Researcher: A methionine sits on the helical face where this antibody Fv is modelled against the lichenan-specific phosphotransferase enzyme IIA component from Bacillota.

Target: MEILSMEQIVMELVVNGGNARSKAMAAIKAAKGGDFELAKEKIKEANEALNKAHDFQTSLIQKEAAGESLEISLLMVHAQDHLMNAMTVRDLAKEMVSMYEEFRK

Starting design: VH: QVQLVQSGAEVKKPGASVKVSCKASGYIFLLSIIHWVRQAPGQGLEWMGYIFNFLNETKYAQNFQDRVTMTRDTSISTAYMELSRLRSDDTAVYYCARENIEVYYGGGFDYWGQGTTVTVSS VL: DIVMSQSPSSLSASVGDRVTITCKSSQSIYDSRTKGTLLAWYQQKPGKSPKLLIYWDSELQSGVPDRFSGSGSGTDFTLTISSLQPEDFATYYCQQSYDGVTFGQGTKLEIK

Modelled complex:
């Protein structure tokens, strides 16, 4: 694994957050169309993207806890907010997929 | 409200250079990739390369590698494409296009500039 | 370079028709990191910039009518317009973005 700059970490958070959010929205669309296998696959893909982003966050928190000075930029704050929003969308998408599945019974 | 506005038409002689600008508004310029795509009269779309605005990283299509330079000025949210040693077959419309990495990483170009006509003639 | 082979090169159709345009990549364009097939479709009218219709081979861009749909299997991709409208007569391009960017040659859709 190569050493990532803070800029590259910001990009990883934004990219993985965006992809996770898009996959979660695609899951809702699949569930609206009655394709619950696809919907669950899209949620799984969203989870994988979020887990990748979470690993970057965890490593940063561990460095800070170990006494490293970390510079916080407005772009890092934006990236973090973007990721948290993606997690919320993923959680809501799981509930919506479940609701659509229940309505089809 | 996302907009990409390009500089005006250019007429050039063979051997000259041209520099086209692309000014972005309505979004966070740094969190995008700006692609440059050209279209010769009556022809299809030809990708020239990109600049990743935040990282200031470029990738050029092989055909243009030795003649193209892509830059940006983050203070005015503007990307530039410069093509040197122009030939008559470089006559085309030149577009800038945004890849928005906050939503669609690898997902296509959601906004395009209006195009800049470059004419290369003797 | 990944070659994108698009067919047909031109097509005549009437308002209300269902049309299908195909695109074939010379190799896989599936990105295992994003779990996306990096295939997009664009519409272009004369004198205008291209407009994104479909991304990740089948996802509809915001604001695009749902009569447009995309699908793919392996290296074969399809854009379908379920019921042509007068504003749909244009040139259509597929695009891969897996390794650099390559466009198909275009399909001109004309009124019959």
């Amino acid at each position: 694994m190569e050493i990532l700059s803070m800029e590259q970490i910001v990009m990883e958070l934004v990219v993985n957050g965006g992809n996770a959010r898009s996959k979660a929205m695609a899951a809702i669309k699949a569930a609206k169309g009655g394709d619950f296998e696809l919907a669950k696959e899209k949620i799984k893909e969203a989870n994988e993207a979020l887990n990748k982003a979470h690993d970057f966050q965890t490593s940063l928190i561990q460095k800070e806890a170990a006494g490293e000075s970390l510079e916080i930029s407005l772009l890092m704050v934006h990236a973090q907010d973007h990721l948290m929003n993606a997690m919320t969308v993923r959680d809501l998408a799981k509930e919506m997929v479940s609701m659509y599945e229940e309505f089809r019974k | 409200q996302v907009q990409l506005v390009q500089s005006g038409a250019e007429v050039k002689k063979p051997g000259a250079s041209v520099k086209v600008s692309c000014k972005a508004s309505g979004y966070i310029f740094l969190l995008s990739i700006i692609h440059w795509v050209r279209q010769a009269p009556g022809q299809g779309l030809e990708w020239m390369g990109y600049i990743f605005n935040f990282l200031n990283e470029t990738k050029y299509a092989q055909n243009f590698q030795d003649r193209v330079t892509m830059t940006r000025d983050t203070s005015i949210s503007t990307a530039y494409m410069e093509l040197s040693r122009l030939r008559s077959d470089d006559t085309a419309v030149y577009y800038c296009a945004r890849e928005n990495i906050e939503v669609y990483y690898g997902g296509g170009f959601d906004y395009w500039g209006q195009g800049t006509t470059v004419t290369v003639s003797s | 370079d990944i070659v994108m082979s698009q067919s047909p090169s031109s097509l005549s159709a009437s308002v209300g028709d269902r049309v299908t345009i195909t695109c074939k990549s010379s190799q896989s364009i599936y990105d295992s990191r994003t779990k996306g097939t990096l295939l997009a479709w664009y519409q272009q009218k004369p004198g205008k910039s291209p407009k994104l219709l479909i991304y990740w081979d089948s996802e509809l861009q915001s604001g695009v009518p749902d009569r447009f749909s995309g699908s793919g299997s392996g290296t074969d991709f399809t854009l379908t317009i379920s019921s042509l409208q007068p504003e749909d007569f244009a040139t259509y391009y597929c695009q891969q973005s897996y390794d650099g960017v390559t466009f198909g040659q275009g399909t001109k859709l004309e009124i019959k």

Modeller: Every structure and binding effect here is predicted, and none is measured. Numbering is sequential along each chain. Antibody residues carry VH or VL; all others are the target's.

Researcher: Does VH E102G with VL W56K, S58G and L60I undermine what the starting design does well?

Modeller: Yes, predicted binding falls sharply. Originally, VH Glu102 in CDR-H3 hydrogen-bonds to His78, while VL Trp56 in CDR-L2 covers Asn19, Ser22 and Lys23. Losing those side chains may be responsible, but the variant has no reliable placement to inspect.

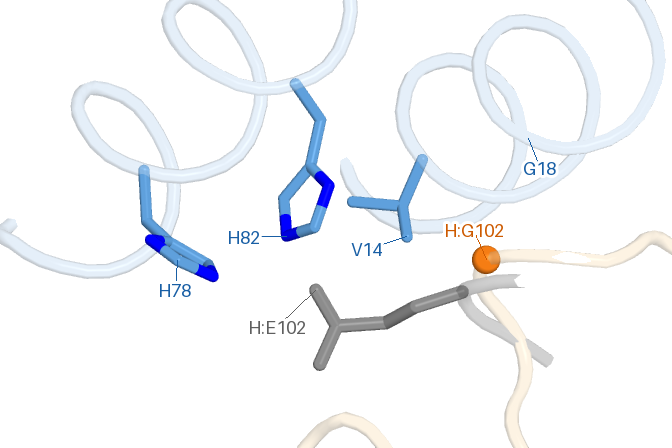
VH E102G near Val14, Gly18, His78 and His82, with the old side chain gray, the new orange and target residues blue. These views use one predicted model apiece and draw its polar contacts as dashes; the text goes by what most predictions agree on, which may be fewer bonds.

Researcher: Verdict on VH F54L with VL R33Y?

Modeller: Highly beneficial in the prediction, making this the best design so far. In CDR-H2, VH Leu54 keeps Glu7 and Met11 and trades Leu75 for Val10. In CDR-L1, VL Arg33 has no stable partner, whereas tyrosine hydrogen-bonds to Glu12 and Asn16, rests against Val15 and makes a backbone hydrogen bond with Lys52. Either substitution could drive the gain.

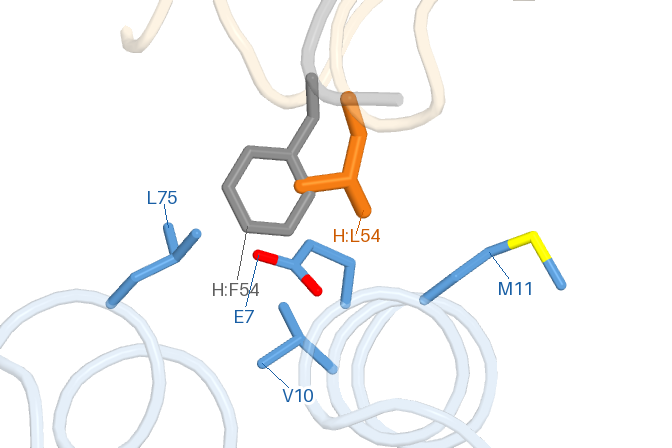
VH F54L beside Glu7, Val10, Met11 and Leu75.

Researcher: Is the interaction likely to be reinforced by VH I101L?

Modeller: No, it is predicted to stay as is, so isoleucine remains. Isoleucine contacts Val14 and Val15, and leucine only Val15. Their similar size and hydrophobicity may explain the tolerance.

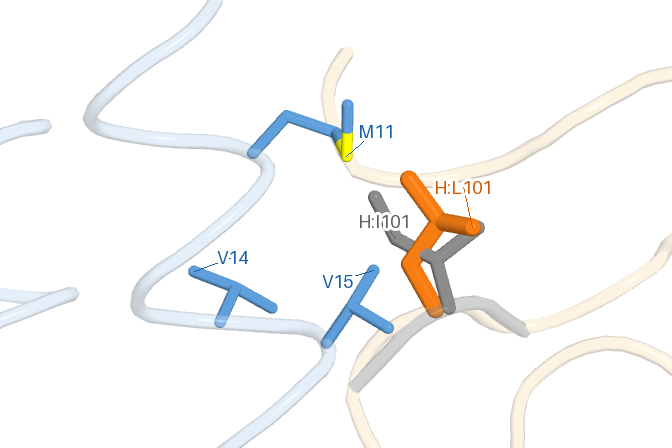
VH I101L near Met11, Val14 and Val15.

Researcher: Evaluate VH L54D: better binder, worse binder, or equivalent?

Modeller: A far worse predicted binder. Leucine lies against Glu7, Val10 and Met11; with aspartate, no dependable pose emerges. A carboxylate probably suits neither the nonpolar surface nor the negative charge of Glu7.

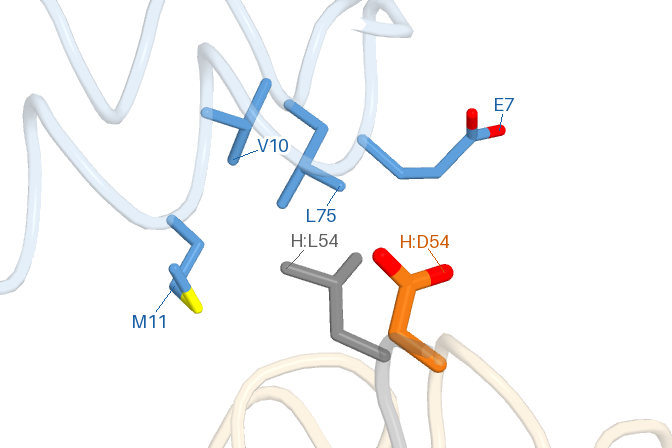
VH L54D laid onto the earlier pose, near Glu7, Val10, Met11 and Leu75.

Researcher: Would VH I28G and E102Q with VL Y33Q and L60Q bind more weakly or more strongly?

Modeller: Much more weakly, by prediction. VH Gly28 loses isoleucine's packing against His78, and VL Gln33 loses tyrosine's hydrogen bonds. VH Gln102 preserves glutamate's contacts and VL Gln60 still grazes Lys29, so those first losses are the likelier causes.

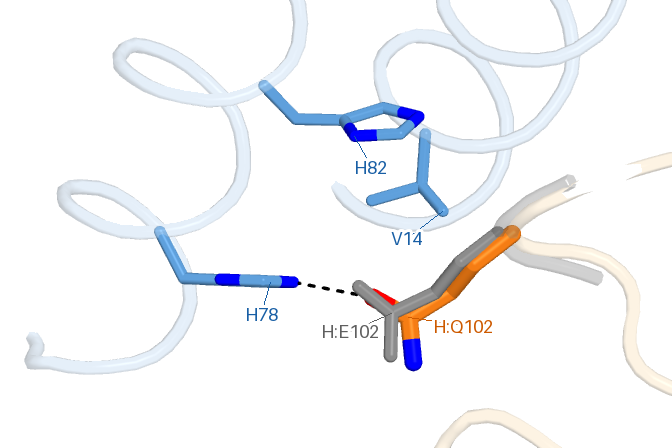
VH E102Q beside Val14, His78 and His82.

Researcher: Does VH E102L with VL Y33I lose or gain affinity?

Modeller: It loses a great deal of predicted affinity. The pose is uncertain, but neither aliphatic side chain could supply the old hydrogen bonds to His78, Glu12 or Asn16.

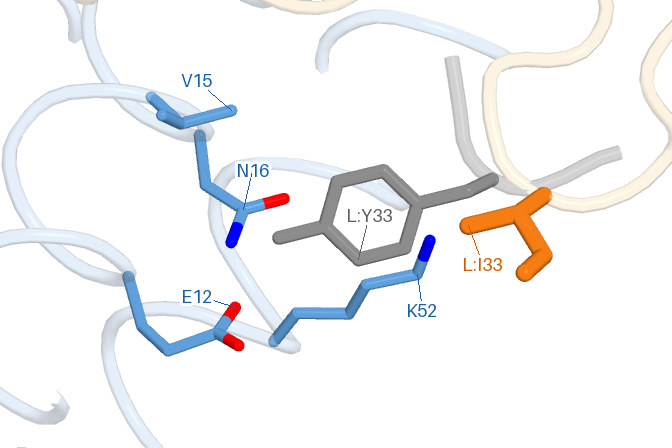
VL Y33I laid onto the earlier pose, near Glu12, Val15, Asn16 and Lys52.

Researcher: Do VH I101L and Y104N with VL T34S and G36N undermine the best design so far?

Modeller: No, they improve predicted binding, and all carry forward. VL Asn36 hydrogen-bonds to Lys23, which glycine only brushes, and neighbouring VL Lys35 gains a salt bridge with Glu48. VH Asn104 lightly touches Ser22 as well as Asn19. The added polar contacts may help, though this step isolates none.

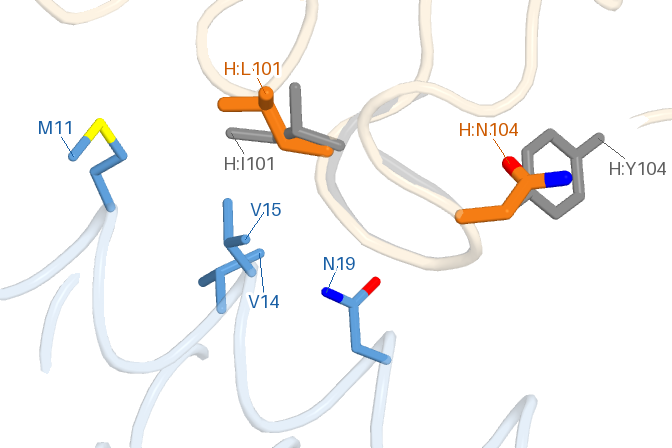
VH I101L and Y104N near Met11, Val14, Val15 and Asn19.

Researcher: Verdict on VL Y33H with L60D?

Modeller: Neutral in the model, and neither is kept. VL His33 retains the backbone bond with Lys52 but loses the Glu12 hydrogen bond, while VL Asp60 turns a glancing contact with Lys29 into a salt bridge. The effects may cancel, or both may be small.

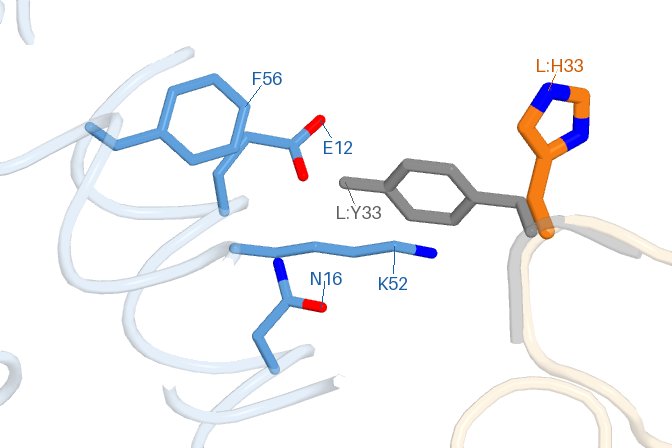
VL Y33H near Glu12, Asn16, Lys52 and Phe56.

Researcher: Are VH L101D, E102D and Y105F with VL Y33R likely to reinforce the interaction?

Modeller: No, they are predicted to undermine it badly. No convincing pose remains. Plausibly, VH Asp101 puts charge where leucine meets Val15, VH Asp102 is too short for His78, and VL Arg33 forfeits tyrosine's contacts.

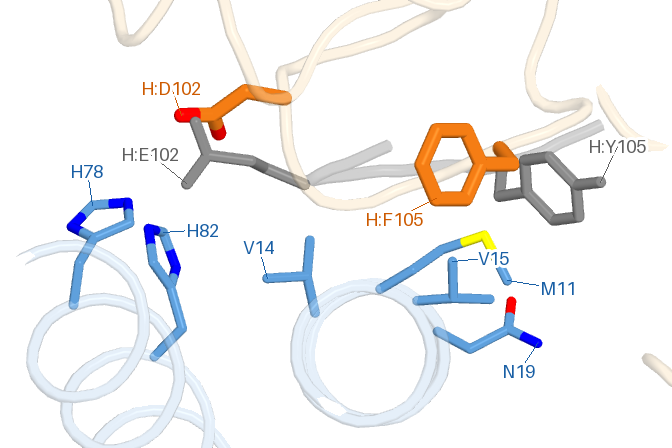
VH E102D and Y105F near Met11, Val14, Val15, Asn19, His78 and His82.

Researcher: Evaluate VH F52H, L54I, E102G and Y105F: better, worse, or equivalent?

Modeller: Far worse, as computed. VH Gly102 keeps the backbone bond with His82 but loses Val14 and His78, and VH His52 loosens contact with Met11. VH Ile54 and Phe105 keep their predecessors' partners. The missing glutamate is one plausible cause.

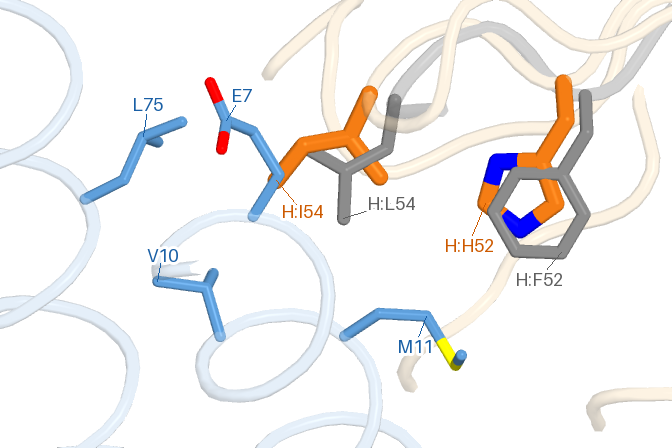
VH L54I and F52H near Glu7, Val10, Met11 and Leu75.

Researcher: Would VL S34T bind more weakly or more strongly?

Modeller: Probably neither; the predictions are roughly equal, and serine stays. Threonine makes only light contacts and loses the backbone bond with Lys23, which suggests that bond is dispensable.

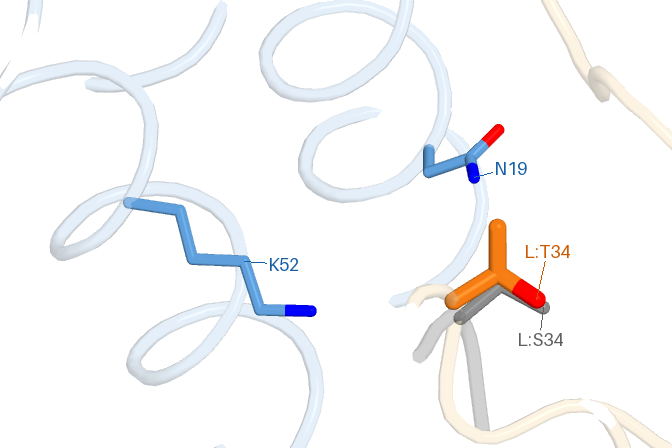
VL S34T near Asn19 and Lys52.

Researcher: Does VH F52N lose or gain affinity?

Modeller: It gains predicted affinity and becomes the best design so far. Phenylalanine presses against Met11 while asparagine scarcely reaches it, so the direct contact does not explain the gain. However, VH Leu55 now meets Met11, VH Glu102 adds packing against His78, and VH Asn104 hydrogen-bonds to Ser22. Removing the ring may let the loops settle better, although VH Val103 and VL Trp56 lose contacts.

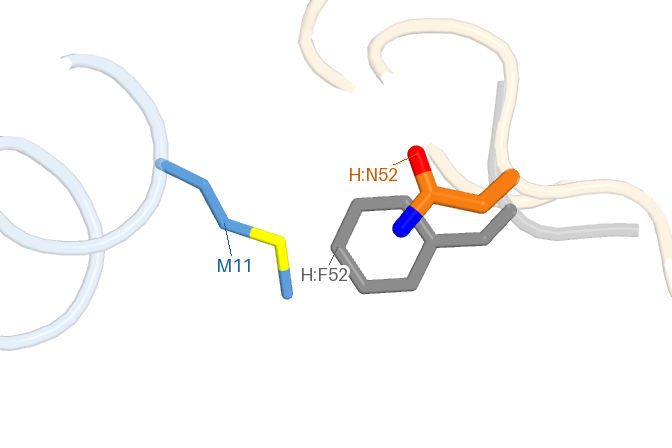
VH F52N beside Met11.

Researcher: Does VL K35S undermine what that design does well?

Modeller: No, it keeps pace in the prediction, though lysine stays. Serine still contacts Glu45 but loses the Glu48 salt bridge and the backbone bond with Lys23. Renewed packing of VL Trp56 against Asn19 and Lys23 may compensate.

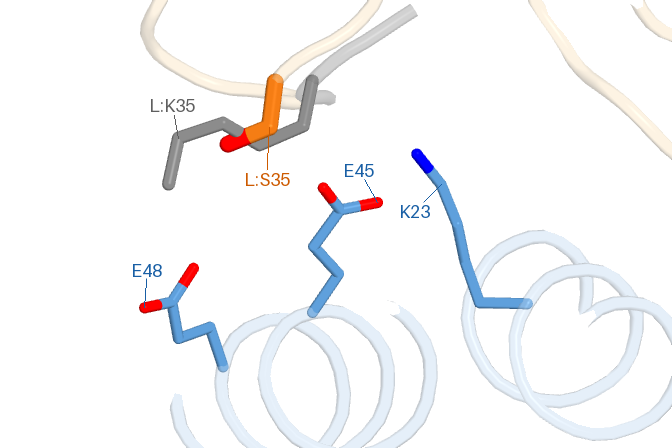
VL K35S near Lys23, Glu45 and Glu48.

Researcher: Verdict on VH I28L with VL K35R?

Modeller: Neutral for predicted binding, so neither is adopted. VH Leu28 still lies against His78. VL Arg35 extends the salt bridging from Glu48 to Glu41 and Glu45. Since serine also serves here, these charge pairs may barely repay the cost of displacing water.

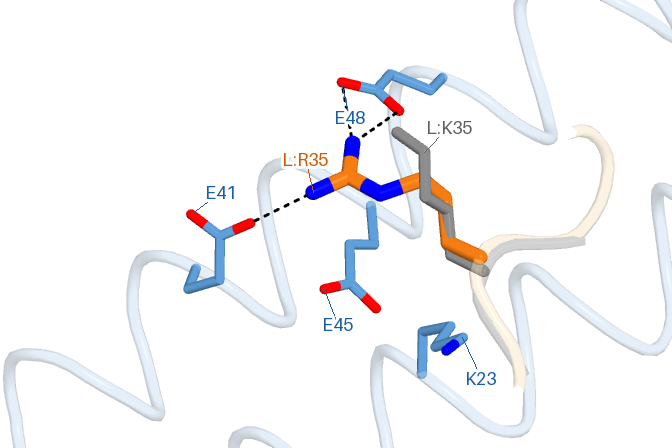
VL K35R near Lys23, Glu41, Glu45 and Glu48.

Researcher: Are VH I28T, E102W and Y105H with VL W56L likely to reinforce the interaction?

Modeller: No, it is expected to weaken greatly. VH Trp102 finds new packing, including Gly18 and Arg21, but loses the hydrogen bonds with His78 and His82. VH His105 leaves Met11, and VL Leu56 loses Ser22. The new packing apparently cannot offset the combined losses.

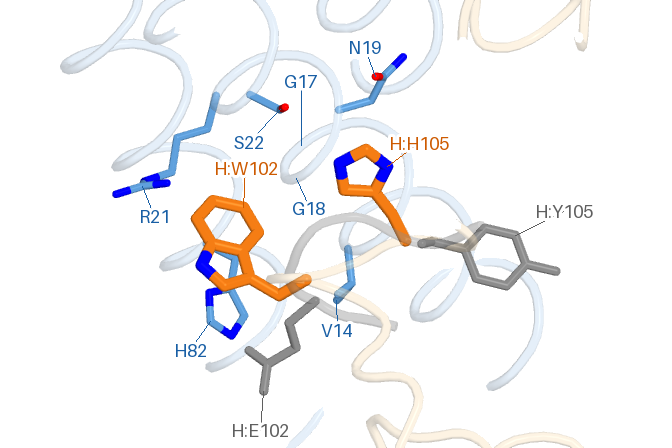
VH E102W and Y105H near Val14, Gly17, Gly18, Asn19, Arg21, Ser22 and His82.

Researcher: Evaluate VL S34N: better, worse, or equivalent?

Modeller: Equivalent in the model, so serine remains. Its backbone bond with Asn19 gives way to faint contacts, and VL Tyr33 loses its bond to Asn16. This part of CDR-L1 seems forgiving.

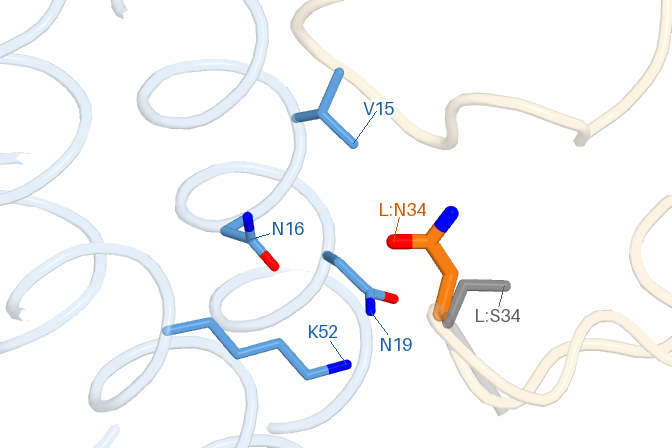
VL S34N near Val15, Asn16, Asn19 and Lys52.

Researcher: Which design ranks best overall?

Modeller: The one carrying VH F52N, F54L, I101L and Y104N with VL R33Y, T34S and G36N. Its predicted binding is far better than the starting design's, and its interface is modelled with confidence.

Final design: VH: QVQLVQSGAEVKKPGASVKVSCKASGYIFLLSIIHWVRQAPGQGLEWMGYINNLLNETKYAQNFQDRVTMTRDTSISTAYMELSRLRSDDTAVYYCARENLEVNYGGGFDYWGQGTTVTVSS VL: DIVMSQSPSSLSASVGDRVTITCKSSQSIYDSYSKNTLLAWYQQKPGKSPKLLIYWDSELQSGVPDRFSGSGSGTDFTLTISSLQPEDFATYYCQQSYDGVTFGQGTKLEIK

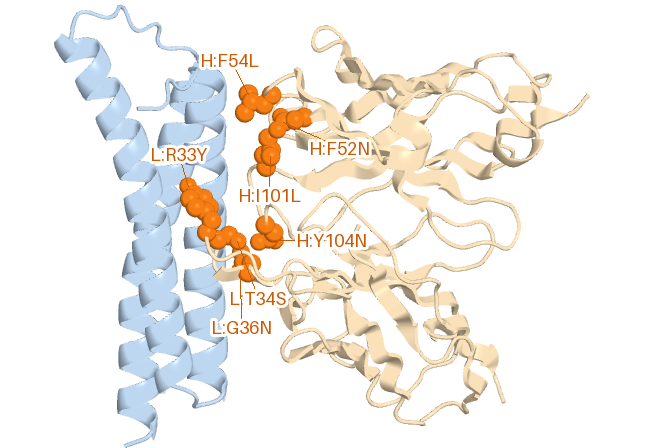
The final complex, with the target pale blue, the binder pale orange and side chains that differ from the start as orange spheres.

Researcher: What does this target want from a binder?

Modeller: The predictions favor hydrophobic cover around Met11 from VH Leu54, Leu55 and Tyr105, with the smaller asparagine preferred to phenylalanine at VH 52. They also favor keeping VH Ile28 or Leu28 and the hydrogen-bonding VH Glu102 at His78. Every variant replacing that glutamate fares far worse, though none changes it alone.

In VL, the favored design has an aromatic hydrogen bonder at 33, asparagine at 36 facing Asn19 and Lys23, and tryptophan at 56 against Ser22. VL 34 and 35 tolerate several polar side chains, and extra salt bridges bring no evident gain. The clearest thing to avoid is aspartate at VH 54, beside Glu7 and the hydrophobic patch.